Q: The target is a DUF1858 domain-containing protein from Archaea, or possibly one domain of it: MTCGKITEDMNIREVIEKHPEVVHVFAKYNMGCVGCIAASFEKISDIAGAHGIDVKKFVEELNKAMKDN

The starting design is a 77-residue minibinder: SNPPSARAELQILFLRAIIRLIREARENGEDVDEYLESAREFVRQGREIAEEDPDNEELKEAIREAEDLIEEVKKNS

Folding the sequences together gives this model.
């Protein structure tokens, strides 16, 4: 269930297009510089898993960075 | 676009998103320092990706656009 918030099942493109303010969280985790080949337009859970990041923590940080309605 | 450029497609998305953030924050009179640092990081990462995918003109263009914006903001602040 989502409260109009970011979830691990969302595509990264969808998340950034809807909430561009969260992109700096991706910068903090060096999402672009890791040699992950499959990360483009994958689900949030996939890219976090590929980088060894706890999915729950990553989603929490994204929601904190997101502007509330 | 080519499958080997999956990293490039993600990087282009990051670059374009951070460019929009900076432009919107400037229009709203908001602090852009954190976004500028993110943009510099995305540019640095993008240059590394472009070395692996040198024929990707879209990536190079996104990098240049971000670099121009960063310089523009520094001159006008």

Where do they meet?

A: The binder's first helix lies along target Arg13, Ile16, Glu21, Val23 and Phe26. Its second helix meets target His24 and Ala27 and reaches the loop containing Gly32 and Cys33. All structures and binding effects here come from computation, not laboratory measurement.

Q: Would changing binder glutamine 11 to asparagine disrupt binding?

A: No, predicted binding looks undisturbed. Gln11, in the first helix, only grazes target Gly32, so there seems little to lose when the shorter asparagine makes no lasting contact. Elsewhere, binder Asn2 gains a hydrogen bond to the backbone of target Cys36, and binder Glu9 a salt bridge with target Arg13, without net benefit. The starting design remains the current lead.

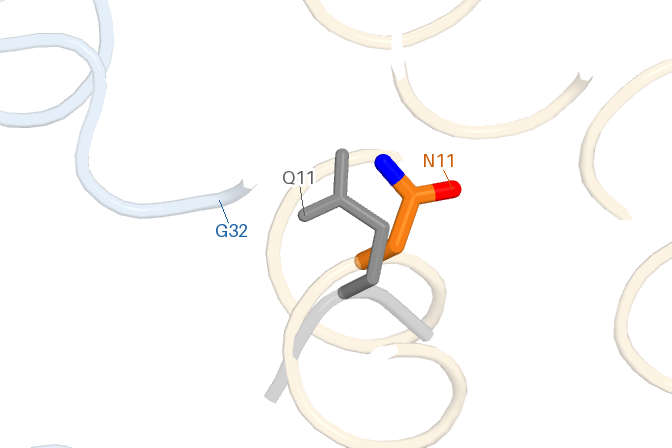
Glutamine 11 to asparagine near target Gly32, with the old side chain gray, the new one orange and target residues blue. Each close-up shows one of several predicted models, with close polar atoms joined by dashes; the text counts only contacts that most of the models share.

Q: Briefly: glutamine 45 to histidine and binding?

A: No predicted effect. From the second helix, both residues rest against target Gly32 and Cys33. Histidine adds a hydrogen bond to the Cys33 backbone, but the design fares about the same, and the edit is set aside.

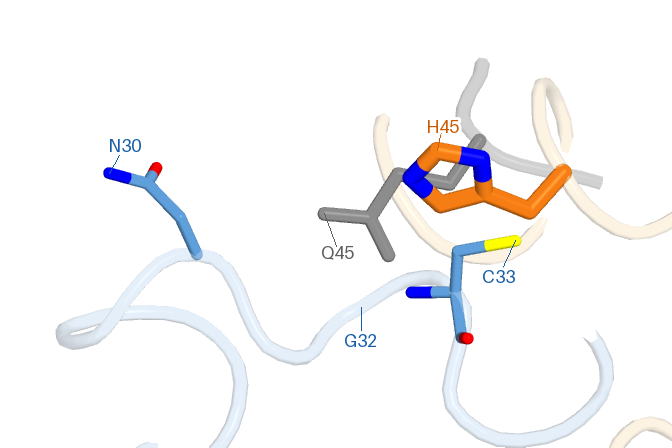
Glutamine 45 to histidine, with target Asn30, Gly32 and Cys33.

Q: After changing leucine 13 to glutamate, does the binder attach better?

A: No, it is predicted to attach less well. Leu13, in the first helix, nestles against target Arg13 and Ile16. Glutamate gives up that packing and brings a negative charge near target Glu17. Lost nonpolar contact and repulsion probably both contribute, and leucine stays.

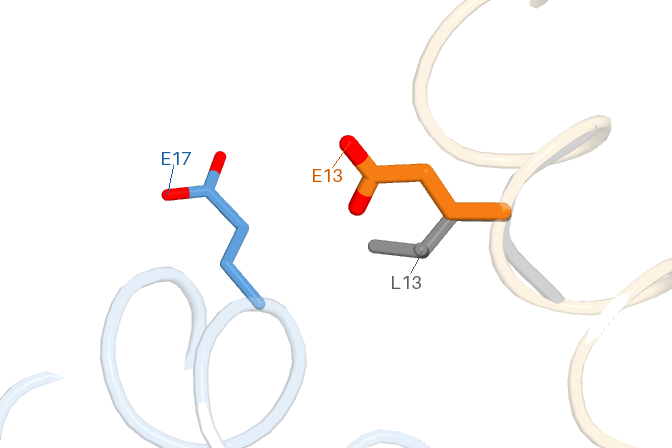
Leucine 13 to glutamate near target Glu17, with the old binder laid onto the new pose.

Q: Is binding diminished in the glutamate 34 to arginine variant?

A: No, it is undiminished in the prediction. Either residue only brushes target His24 from the second helix, which may be why reversing the charge matters so little. The current lead is unchanged.

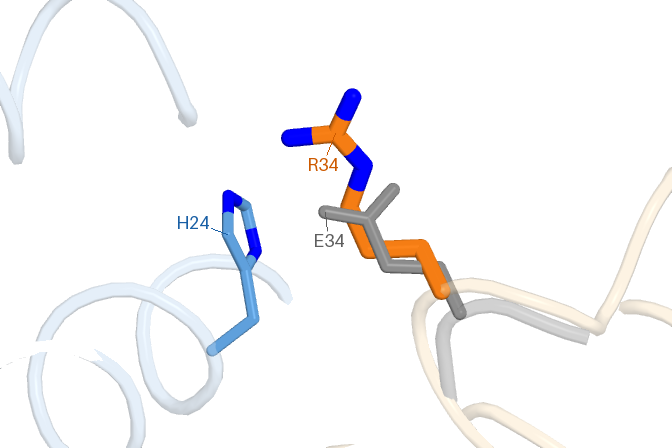
Glutamate 34 to arginine, with target His24.

Q: Any binding benefit from phenylalanine 14 to alanine?

A: No predicted benefit, and no harm. Phe14, in the first helix, sits against target Ile16, Val23, Phe26 and Met31. Alanine touches target Val23 and Val34, while binder Leu13 loses target Arg13 and binder Ile18 loses target Val23. The contacts don't explain why removing a large ring from this nonpolar patch is tolerated. Phe14 is retained.

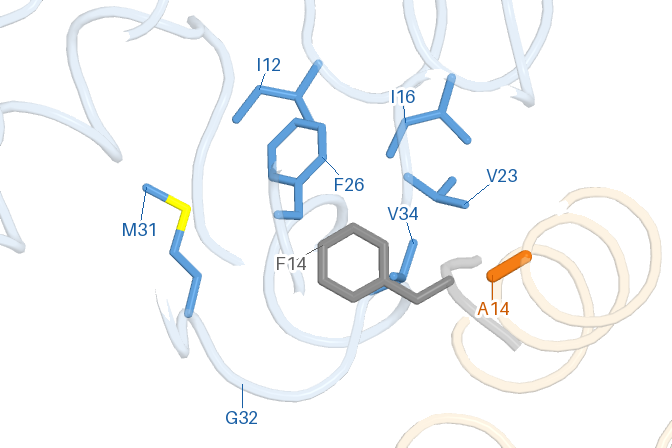
Phenylalanine 14 to alanine, with target residues including Ile16, Val23, Phe26, Met31 and Val34.

Q: Would alanine 17 to methionine disrupt binding?

A: Yes, predicted binding suffers. Ala17, in the first helix, lies against target Val23. The methionine variant cannot be placed reliably on the target, so its contacts are uncertain. A long side chain may not fit where a methyl group does. Alanine stays.

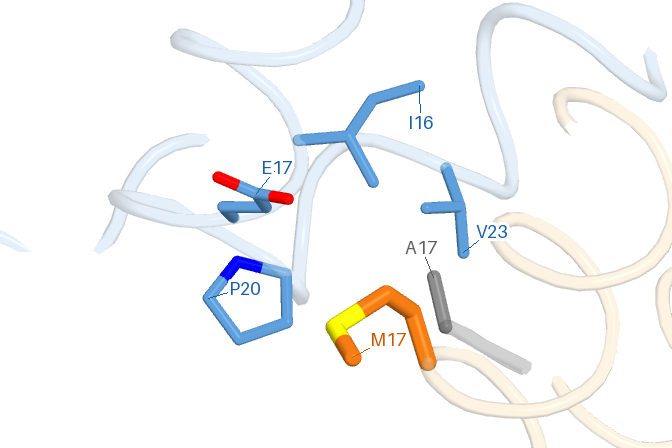
Alanine 17 to methionine, with target Ile16, Glu17, Pro20 and Val23.

Q: In brief, what does glutamine 45 to asparagine do to binding?

A: It improves predicted binding. Glutamine leans on target Gly32 and Cys33, whereas asparagine, one carbon shorter, touches Gly32 and hydrogen-bonds to its backbone. Histidine also bonds to this loop without helping, so any local advantage probably depends on the shorter amide's placement. Other gains may contribute: binder Asn2 bonds to the backbone of target Ala38, and binder Glu30 pairs with target Lys67. This becomes the current lead.

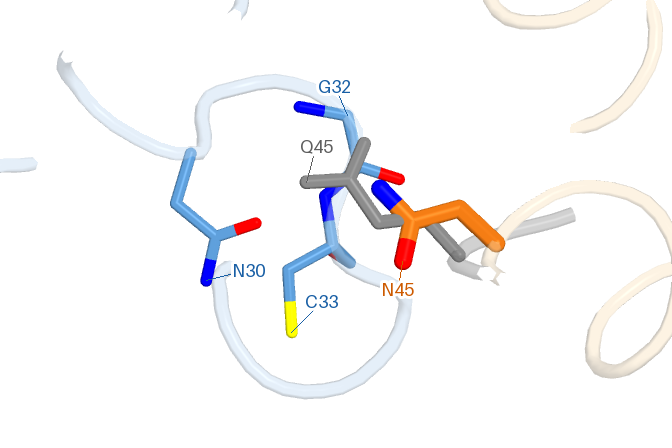
Glutamine 45 to asparagine, with target Asn30, Gly32 and Cys33.

Q: Does the binder attach better after glutamate 30 to glutamine?

A: No, it is expected to attach about as before. This loop residue trades its salt bridge with target Lys67 for a hydrogen bond, and binder Asn2 loses its bond to target Ala38. Neither original contact appears essential. The edit is not kept.

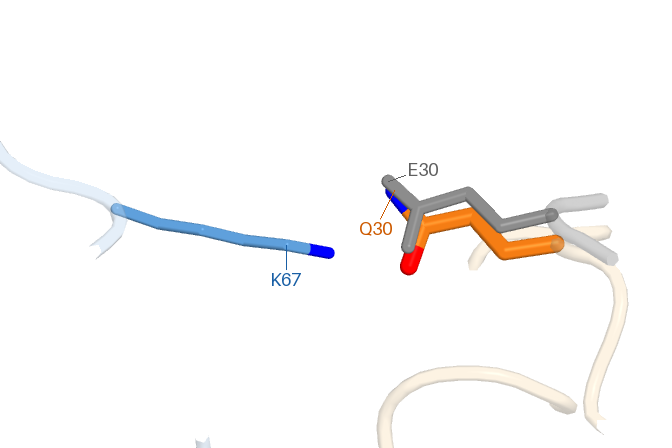
Glutamate 30 to glutamine, with target Lys67.

Q: Is binding diminished by serine 38 to aspartate?

A: No, computed binding is enhanced. Ser38, in the second helix, touches target His24. Aspartate keeps that contact, hydrogen-bonds to the histidine and reaches target Ala27. A carboxylate is a good acceptor for a histidine ring's NH, which plausibly helps.

Binder Arg7, Gln11 and Arg20 also gain hydrogen bonds to the target backbone at Val34, Gly32 and Glu17, respectively, although binder Phe14 and Ile18 lose contact with target Val23. Asp38 joins Asn45 in the current lead.

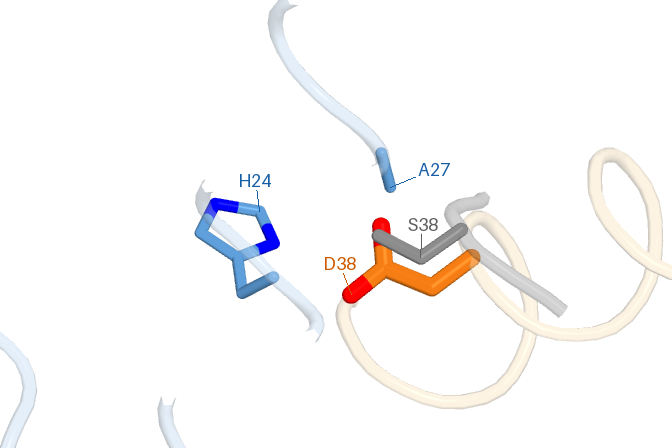
Serine 38 to aspartate, with target His24 and Ala27.

Q: Any benefit from glutamate 52 to glycine?

A: Neither benefit nor harm is predicted. Glu52, in the second helix, only skims target Val34, and glycine makes no persistent contact. Binder Arg7 gains packing against that valine. Glycine often destabilizes helices, but no net cost shows in this step. Glu52 stays.

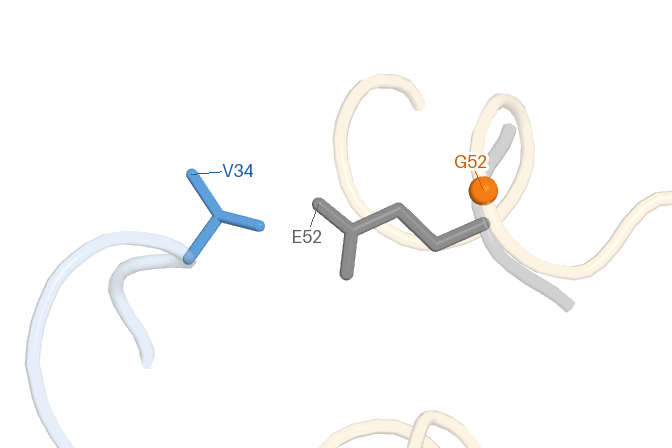
Glutamate 52 to glycine, with target Val34.

Q: Would glutamate 34 to aspartate disrupt binding?

A: No, modelled binding looks undisturbed. Shortening the side chain removes a marginal contact with target His24. Together with the arginine result, this suggests the position contributes little. The current lead stands.

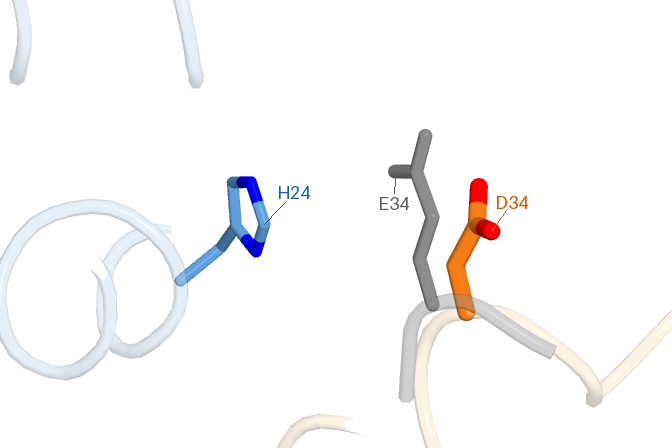
Glutamate 34 to aspartate, with target His24.

Q: Briefly: glutamate 41 to methionine and binding?

A: No appreciable effect is predicted. Glu41, in the second helix, lies against target Ala27 and Asn30, and methionine keeps only the Ala27 contact. The charge seems dispensable, but the edit is not carried forward.

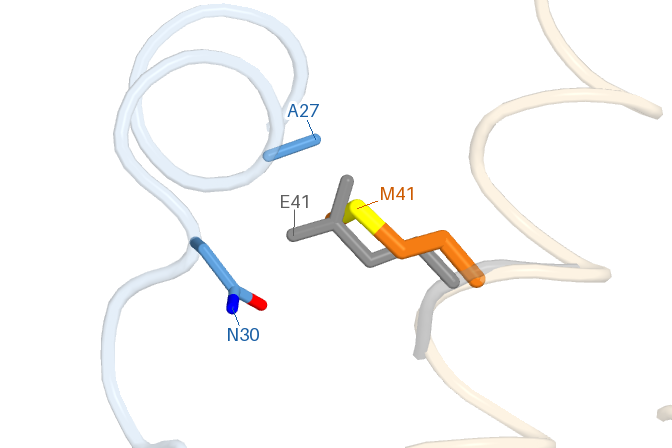
Glutamate 41 to methionine, with target Ala27 and Asn30.

Q: And after glutamate 41 to phenylalanine, does the binder attach better?

A: No, predicted attachment is about as before. The ring touches target Ala27 and Asn30, just as glutamate does. Binder Arg7 shifts its packing from target Ala38 to Val34, and binder Asn45 loses touch with target Cys33. Neither nonpolar replacement offers an advantage, so Glu41 remains.

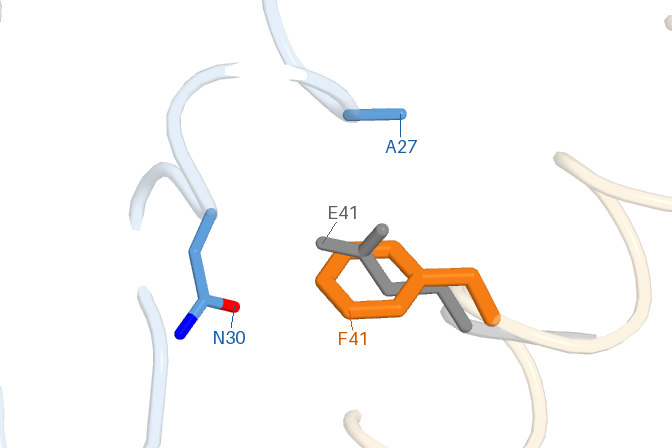
Glutamate 41 to phenylalanine, with target Ala27 and Asn30.

Q: Is binding diminished in the alanine 17 to arginine variant?

A: Yes, predicted binding is greatly diminished. In the current lead, Ala17 fits against target Pro20 and Val23. Arginine contacts target Ile16 and Val23 instead, and the bonds from binder Arg7, Gln11 and Arg20 to the target backbone disappear. Given the methionine result, the likely problem is bulk at a close approach, perhaps worsened by charge on a nonpolar surface. The edit is dropped.

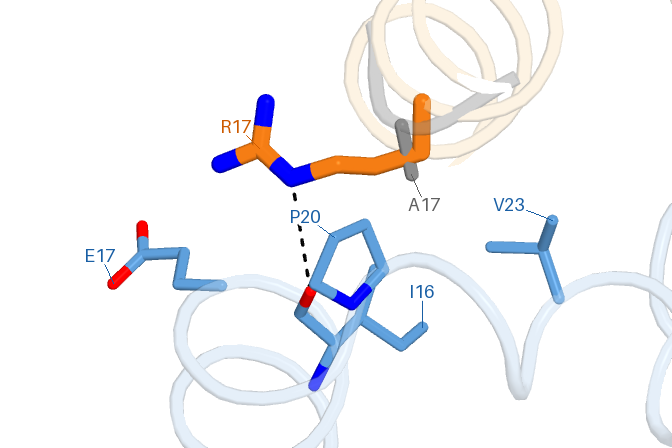
Alanine 17 to arginine, with target Ile16, Glu17, Pro20 and Val23.

Q: Any binding benefit from alanine 6 to threonine?

A: Yes, a predicted benefit. In the loop before the first helix, alanine only grazes target Phe41, and threonine only grazes target Ala39 and Ser40, so direct contact explains little. Nearby, however, binder Asn2 settles against target Asn11, while binder Ser5 gains a hydrogen bond to target Arg13 and a backbone-to-backbone bond with target Phe41. Threonine's branched side chain may favor a loop shape that allows these contacts. Thr6 enters the current lead.

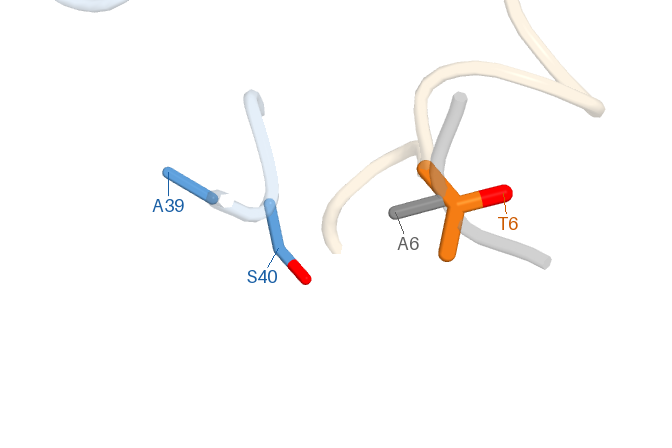
Alanine 6 to threonine, with target Ala39 and Ser40.

Q: Would arginine 7 to methionine disrupt binding?

A: Yes, binding is predicted to weaken. Arg7, early in the first helix, hydrogen-bonds to the backbone of target Val34. Methionine's side chain cannot donate that bond and instead rests on target Phe41, as does binder Thr6. The contacts just gained by binder Asn2 and Ser5 vanish, suggesting that arginine helps position this end of the binder. Arg7 stays.

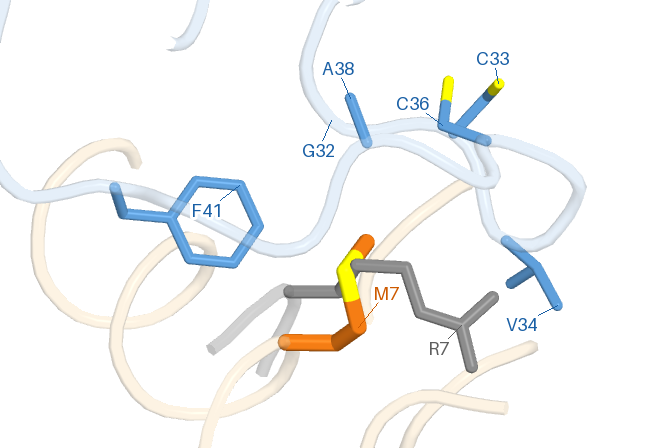
Arginine 7 to methionine, with target residues including Val34, Ala38 and Phe41.

Q: In short, how does leucine 21 to phenylalanine affect binding?

A: It impairs predicted binding. Both residues meet target Pro20 and Glu21 from the first helix, so the local contacts don't explain it. Binder Ile18 and Tyr35 pick up target Val23 and His24, respectively, but the same Asn2 and Ser5 contacts are lost. The rigid ring may subtly change how the helix sits. Leucine is kept.

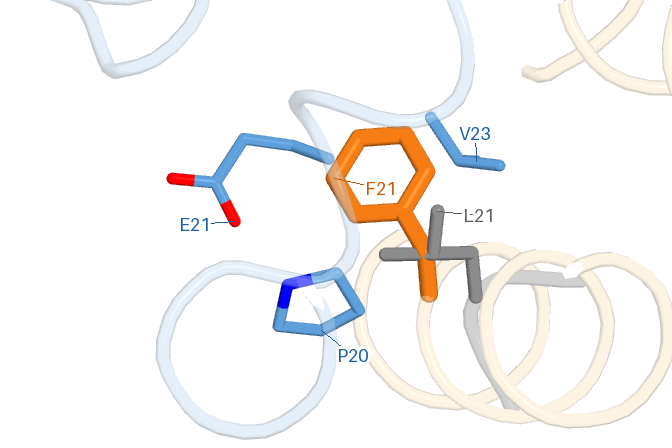
Leucine 21 to phenylalanine, with target Pro20, Glu21 and Val23.

Q: Does the binder attach better after arginine 20 to glutamate?

A: No, about as before in the prediction. Arg20, in the first helix, now has only glancing contact with target Glu17 and Pro20, and glutamate just brushes Pro20. Such loose contact may explain why the charge reversal is tolerated. Binder Pro4 gains contact with target Phe41, but the current lead is unchanged.

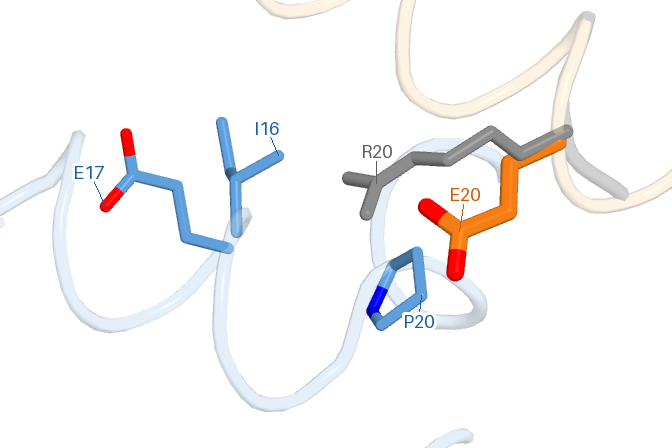
Arginine 20 to glutamate, with target Ile16, Glu17 and Pro20.

Q: Is binding diminished by leucine 10 to methionine?

A: Yes, modelled binding is diminished. Leu10, in the first helix, presses against target Phe41, whereas methionine reaches target Ile12 and the binder shifts position. Binder Phe14 and Asn45 gain contact with target Gly32, but binder Asn2 and Ser5 again lose their partners. Both side chains are nonpolar, so leucine's branched shape probably matters. The edit is not kept.

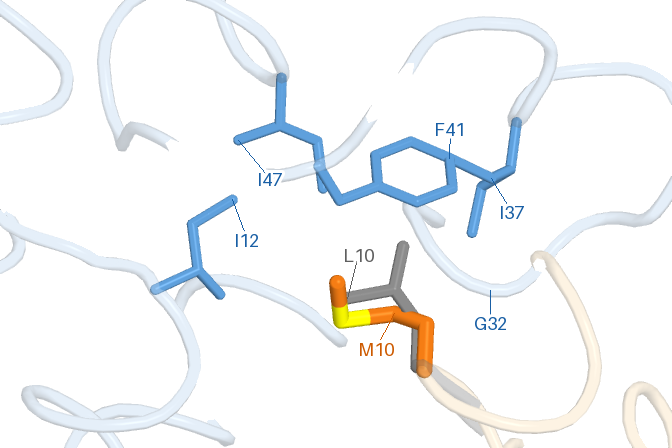
Leucine 10 to methionine, with target residues including Ile12, Gly32 and Phe41.

Q: Which design comes out best overall?

A: The one combining glutamine 45 to asparagine, serine 38 to aspartate and alanine 6 to threonine. It is predicted to bind far better than the start, and its interface is modelled with confidence.

Its sequence is: SNPPSTRAELQILFLRAIIRLIREARENGEDVDEYLEDAREFVRNGREIAEEDPDNEELKEAIREAEDLIEEVKKNS

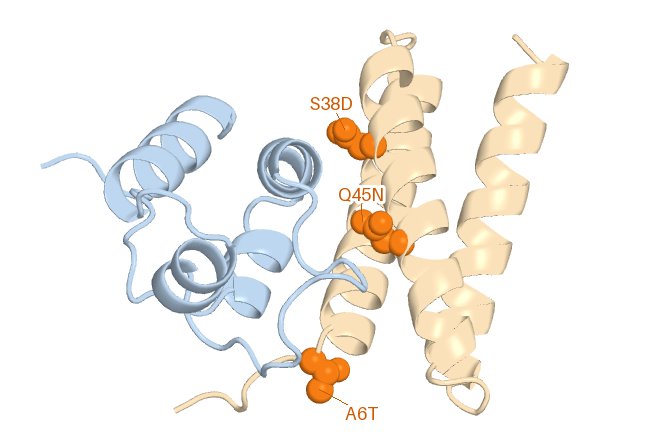
The final complex, with the target pale blue, the binder pale orange and side chains that differ from the start as orange spheres.

Q: So what does this target want from a binder?

A: Along the first helix, the predictions favor nonpolar side chains of particular sizes: binder Leu10 against target Phe41, Leu13 against target Arg13, a small Ala17 against target Pro20 and Val23, and Leu21 against target Pro20 and Glu21. Binder Phe14 also meets a nonpolar patch, although alanine does about as well in the starting design.

On the second helix, they favor short polar side chains. Asp38 bonds to target His24, and Asn45 engages the target loop, bonding to Asn30 in the final design. Binder Phe42 covers target Val23 and Ala27, and binder Glu48 and Ile49 meet target Val34, but no step tests them.

Near the binder's N-terminus, they favor threonine at position 6 and an Arg7 that bonds to the target backbone, with binder Ser5 reaching target Arg13 and Phe41. Binder positions 20, 30, 34, 41 and 52 tolerate the replacements tried, as does position 11.

The predictions argue against bulk at position 17 above all, and also against an acid at 13, phenylalanine at 21 and methionine at 7 or 10.